# Nanobody mutants against CbiX

The target is the cobalamin biosynthesis protein CbiX from Betaproteobacteria.

Target sequence: MTDHAIVLFAHGSRDPLWRAPMEAVAARIAAQQPRRPVACAYLELCAPALPEAVAQLVAQGARQVTVVPMFLGTGKHAREDLPVLVQQLRTAHTGVQFNVQTAIGEDPRMTALMAEIACESSPS

Starting nanobody (VHH), numbered sequentially along the chain: QLQLVESGGGLVQAGGSLRLSCTASGSMYGWGWFRQGPGKEREFVAYILVTGGITYYADSVKGRFTISRDNAKNTLYLQMNSLKSEDTAVYYCAAFEGIVLLYNVWGKGTRVTVSS

Here is the predicted structure of the unmutated complex.
Amino acid sequence: MTDHAIVLFAHGSRDPLWRAPMEAVAARIAAQQPRRPVACAYLELCAPALPEAVAQLVAQGARQVTVVPMFLGTGKHAREDLPVLVQQLRTAHTGVQFNVQTAIGEDPRMTALMAEIACESSPS
Amino acid sequence: QLQLVESGGGLVQAGGSLRLSCTASGSMYGWGWFRQGPGKEREFVAYILVTGGITYYADSVKGRFTISRDNAKNTLYLQMNSLKSEDTAVYYCAAFEGIVLLYNVWGKGTRVTVSS
């Protein structure tokens, strides 16, 4: 098991089916990198919250945590809520390095894939 | 302590079908199948999450294999159709115990041999 863990961070919903895409990405990472700890975490409306997920990862030996904001764009949550949460996590876990990526929807590779999917006329 | 026991492996002709089972002794967050072919690294095959029934398949088996579960029997299934010689492997059942998706509970495996 590597000490570099990934957290997929999203808004959350009371509807469990809303979480399905994040859970699919997490499971794909776990399949491709069996030694890398991965968790999904949510801002609100469902468990686990970001502090809960990070606490479990750290208890399992994580010393570097990459937070991936599962947002299409940079909105209020990415600008305001996440930095506050991450600062709280740095204070709570002083021996752990936290890296926060740019929102996944802003990556040019995601832009290209979404455009390709949107123009696809015949799924295969 | 969570334990996983696979069964259903055997010898089958290419193009044939086989169904694997994995019985669990307790609850888990999600579980799936991995395999290890001769001289190869262990590779992912398919998973299913307990909540929501979300499934995912490796590209090499998509359309040929189907993962399913029976909650009453606490059993995971892998239906394998249109088998190829490259599917020859020891198949392992594996599970996530907590909210961290790290396969930390493994069965002993069941051997599948596909003859051409």

All structures and effects on binding described here are predicted by computation, not measured.

## V100L and L102Y

With V100L and L102Y, the nanobody comes out behind the starting design in the prediction. Originally, its V100 rests against target P37, L57 and Q60, and its L102 against target M1 and R35. Both replacements are larger and might crowd these sites, but the mutant cannot be placed reliably on the target, so neither can be singled out.

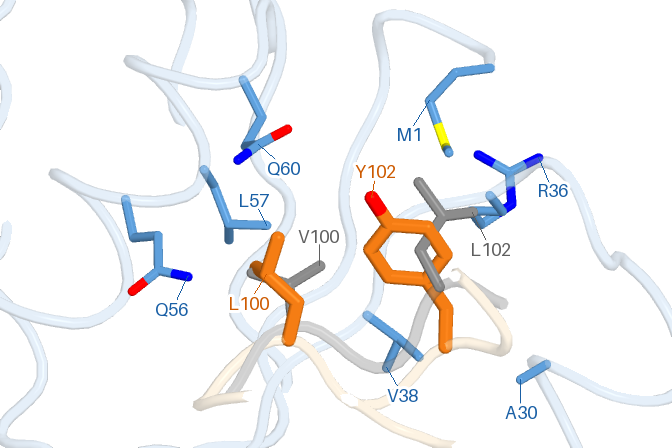
V100L and L102Y near target M1, L57 and Q60, with old side chains in gray, new ones in orange and target residues in blue. These views use one predicted model apiece and draw its polar contacts as dashes; some don't hold up in repeat predictions, and the text doesn't count them.

## Y56W and L101K

Pairing Y56W with L101K lowers computed binding. In the starting design, binder Y56 hydrogen-bonds to target R28, while binder L101 covers target A26 and A27 and forms a backbone hydrogen bond with target V38. The new contacts are uncertain. A charged lysine plausibly suits those helical alanines poorly, though removing the tyrosine hydroxyl could also matter.

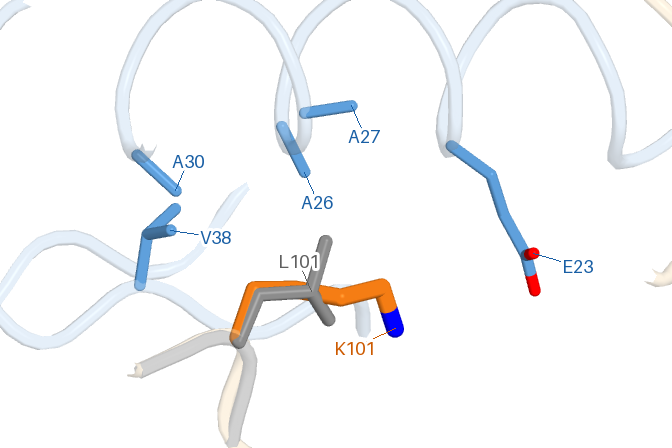
L101K beside target E23, A26, A27, A30 and V38.

## L102N

L102N alone is expected to give a weaker binder than the starting design. Leucine lies against target M1 and R35, whereas the asparagine mutant has no dependable bound arrangement. A short polar amide is probably a poor substitute beside methionine and the aliphatic stretch of arginine.

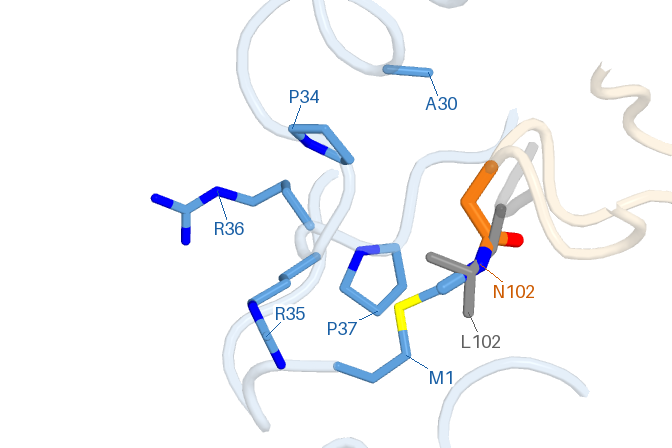
L102N with target M1 and the loop from P34 to P37.

## L101Y

Computed binding goes up sharply with L101Y. Tyrosine keeps the contacts with target A26 and A27 and the backbone hydrogen bond to V38, and now also presses against V38. The ring likely fills the space between the target's helix and strand more fully than leucine. Elsewhere, binder Y47 gains contact with target R28 and A31, and binder I54 with target A24. This mutant becomes the running best.

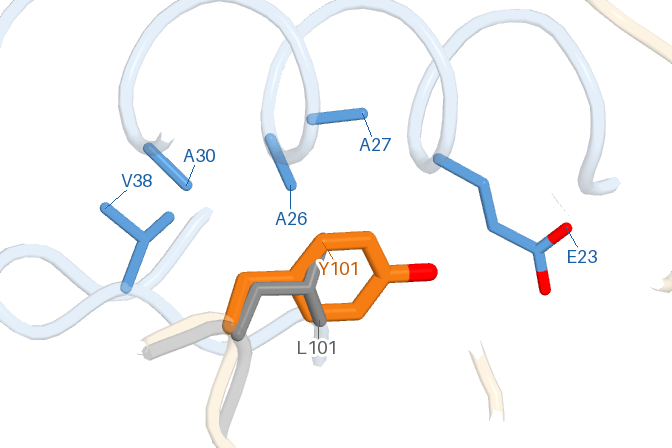
L101Y among target E23, A26, A27, A30 and V38.

## I99T and L102R

The modelled interaction gets weaker when I99T and L102R are added. Binder position 99 trades its packing against target P48 and Q56 for a hydrogen bond to Q56. Binder R102 stays against target R35 and P37 and hydrogen-bonds to Q60, but leaves M1. Binder V100 also loses target Q56. The new polar contacts, including a backbone bond from binder Y103 to target P34, apparently do not repay the lost packing.

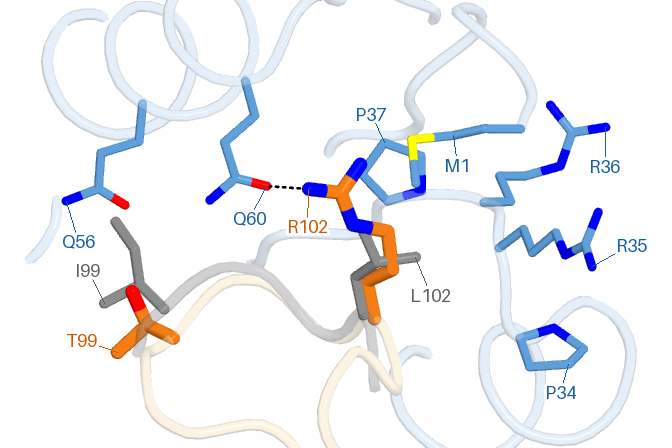
I99T and L102R with target M1, R35, P37, Q56 and Q60.

## Y47W and Y101I

The mutant carrying Y47W and Y101I falls far behind in the prediction. In the running best, binder Y47 lies along target A27, R28 and A31 and hydrogen-bonds to the R28 backbone, while binder Y101 spans target A26, A27 and V38. The mutant's placement is too uncertain to show which missing tyrosine matters more.

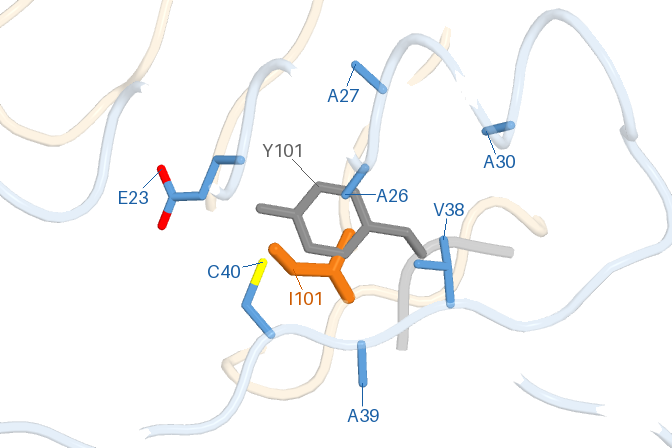
Y101I near target A26, A27 and the strand from V38 to C40.

## Y101V and L102Y

Y101V together with L102Y sends computed binding steeply down. Binder V101 retains target A26 and V38, backbone bond included, but no longer reaches A27. Binder Y102 touches target M1 and R35 but loses P37. Valine seems too short to replace the ring, although either mutation may contribute to the drop.

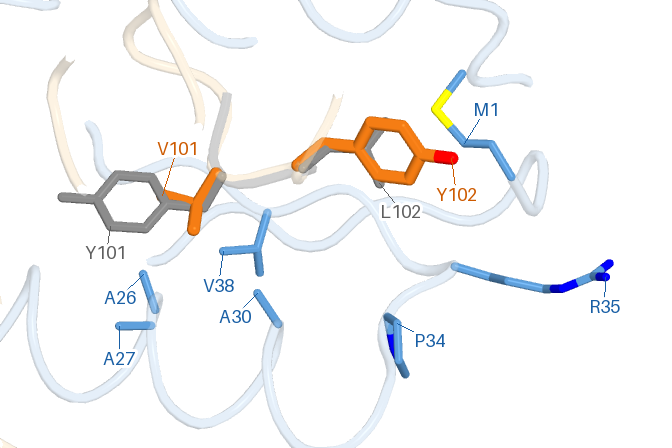
Y101V and L102Y with target M1, A26, A27, R35 and V38.

## Y101I and L102R

Combining Y101I and L102R is expected to make a much weaker binder. Like valine, isoleucine holds target A26 and V38 but misses A27. Binder R102 gives up target M1, runs along R35, R36 and P37, and hydrogen-bonds to Q60. Binder T51 gains a hydrogen bond to target E23 as well, but such additions appear not to offset the lost nonpolar contacts.

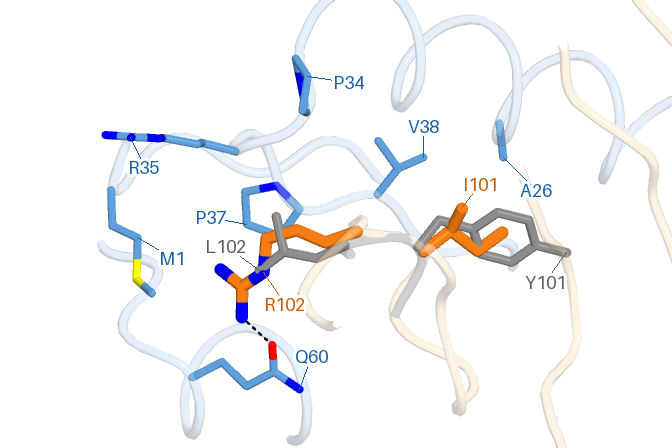
Y101I and L102R with target M1, A26, R35, P37, V38 and Q60.

## Y56R and Y103T

With Y56R and Y103T, the modelled interaction becomes far weaker. Beforehand, binder Y56 leans on target R28 and hydrogen-bonds to Q32, and binder Y103 covers target A30. No trustworthy arrangement emerges for the mutant. Repulsion between binder R56 and target R28 is one possible cause, and loss of the ring over A30 is another.

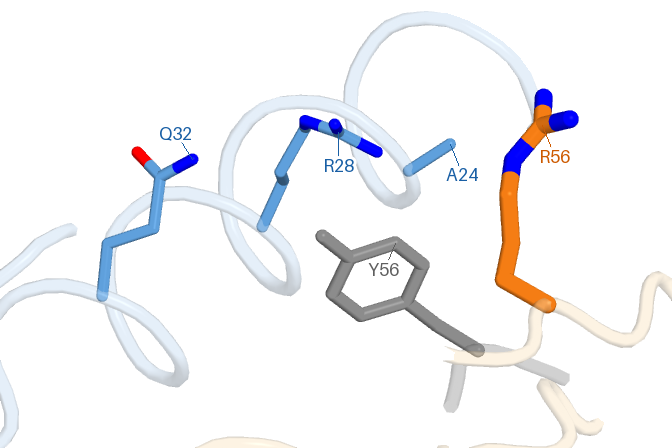
Y56R beside target A24, R28 and Q32.

## Y29S and Y56D

Y29S with Y56D comes out ahead in the prediction. Binder D56 forms a salt bridge with target R28, replacing tyrosine's packing there and its hydrogen bond to target Q32. Binder Y47 also stops resting against R28. Binder position 29 has no persistent target contact before or after, so charge pairing is the likelier explanation, though an indirect effect of serine remains possible. Both mutations join L101Y in the running best.

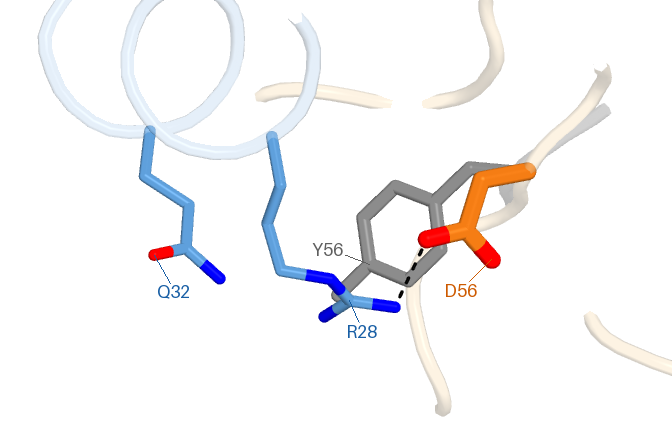
Y56D with target R28 and Q32.

## L49I and Y103S

Computed binding drops a long way with L49I and Y103S. Binder I49 meets target E23 and A27 just as leucine does, but binder S103 loses target A30 and finds no lasting partner. Binder F96 picks up target A27 and A30, while binder Y47 loses target A31. Removing the ring at 103 looks like the larger cost, although this pair does not isolate it.

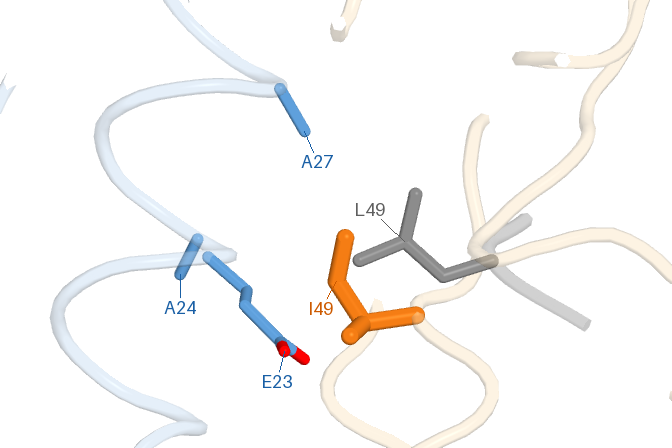
L49I beside target E23, A24 and A27.

## Y101W and Y103W

The double mutant Y101W and Y103W is predicted to bind much more weakly. Binder W101 keeps tyrosine's contacts and adds target E23. Binder W103 stays on target A30, hydrogen-bonds to its backbone and reaches P34. Although binder F34 loses target A31, the contacts mostly grow and do not explain the outcome.

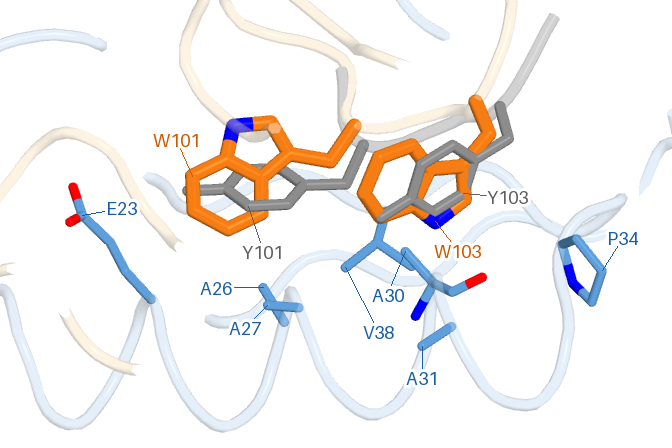
Y101W and Y103W with target E23, A26, A27, A30, P34 and V38.

## D56W

On its own, D56W weakens the modelled interaction. Tryptophan still lies against target R28 but cannot form the salt bridge, and a new hydrogen bond from binder Y47 to the target A24 backbone does not make up the difference. This suggests that R28 is better served by an opposite charge than by a large ring.

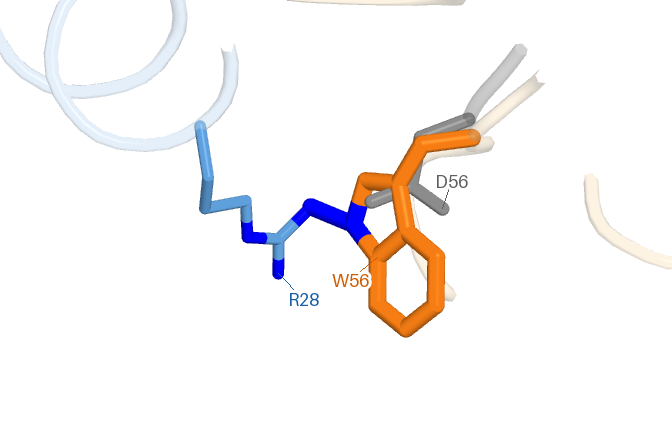
D56W next to target R28.

## I54P and Y103D

I54P plus Y103D lands far behind the running best in the prediction. The original side chains each touch a helical alanine, binder I54 at target A20 and binder Y103 at target A30. Where the mutant sits is unclear. Proline may distort the binder's backbone, and aspartate would bring a charge to a nonpolar spot.

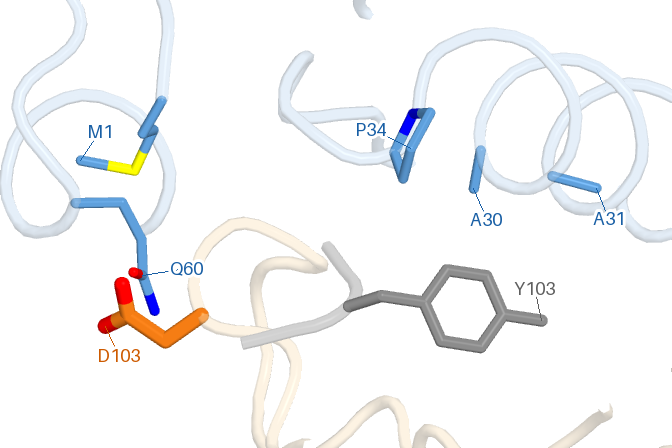
Y103D, overlaid on the earlier design's pose, near target A30, A31 and P34.

## G52N and Y103F

G52N and Y103F together are expected to give a stronger binder. Glycine at binder position 52 has no consistent target contact, whereas asparagine hydrogen-bonds to target E23. Binder F103 keeps the contact with target A30, which suggests that the tyrosine hydroxyl is dispensable. Either mutation could supply the gain, and both pass into the running best.

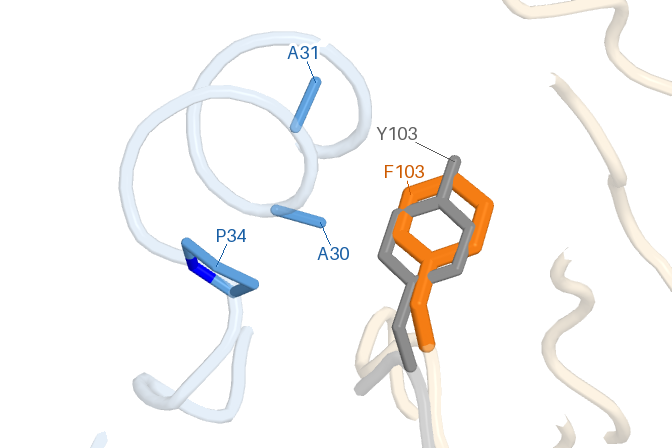
Y103F beside target A30, A31 and P34.

## F103R

F103R makes computed binding fall sharply. It removes the phenyl ring from target A30, and the mutant's position on the target becomes uncertain. As a single mutation, it supports the inference that this site prefers a nonpolar ring to a flexible, charged side chain.

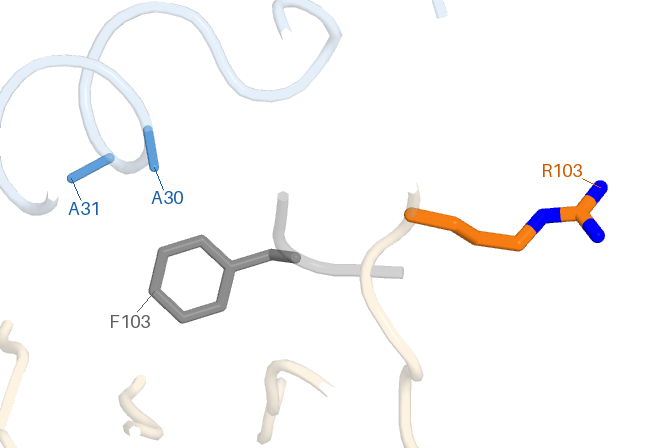
F103R, overlaid on the earlier design's pose, near target A30 and A31.

## Y29S, G52N, Y56D, L101Y and Y103F together

The best design overall carries Y29S, G52N, Y56D, L101Y and Y103F. It comes out far ahead of the starting design in the prediction, and its interface is modelled with confidence.

Final sequence: QLQLVESGGGLVQAGGSLRLSCTASGSMSGWGWFRQGPGKEREFVAYILVTNGITDYADSVKGRFTISRDNAKNTLYLQMNSLKSEDTAVYYCAAFEGIVYLFNVWGKGTRVTVSS

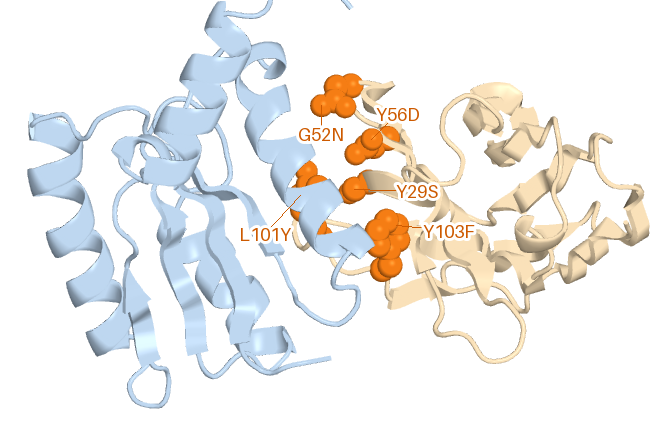
The whole final complex, with the target in pale blue, the binder in pale orange and the side chains that differ from the start as orange spheres.

## What the predictions favor against CbiX

The predictions favor a binder that covers the target's alanine-rich helix with nonpolar side chains. The clearest preference is tyrosine at binder 101, spanning target A26, A27 and V38 while its backbone bonds to V38. Phenylalanine or tyrosine at binder 103 suits target A30. Binder F34, F44, Y47, L49 and I54 complete the helix contact, and binder I99, V100 and L102 meet the neighboring target surface around M1, P37, P48 and L57. Among these supporting residues, only L102 is tested alone.

Polar side chains are favored where they meet the helix's charged residues: aspartate at binder 56 for target R28 and, less certainly, asparagine at binder 52 for target E23.

Single mutations argue against tryptophan in place of aspartate at binder 56, asparagine at 102 and arginine at 103. Paired mutations also caution against lysine, valine or isoleucine at 101, small polar residues at 103, and tryptophan at both positions together. Extra hydrogen bonds that come at the expense of nonpolar packing generally do not improve computed binding here.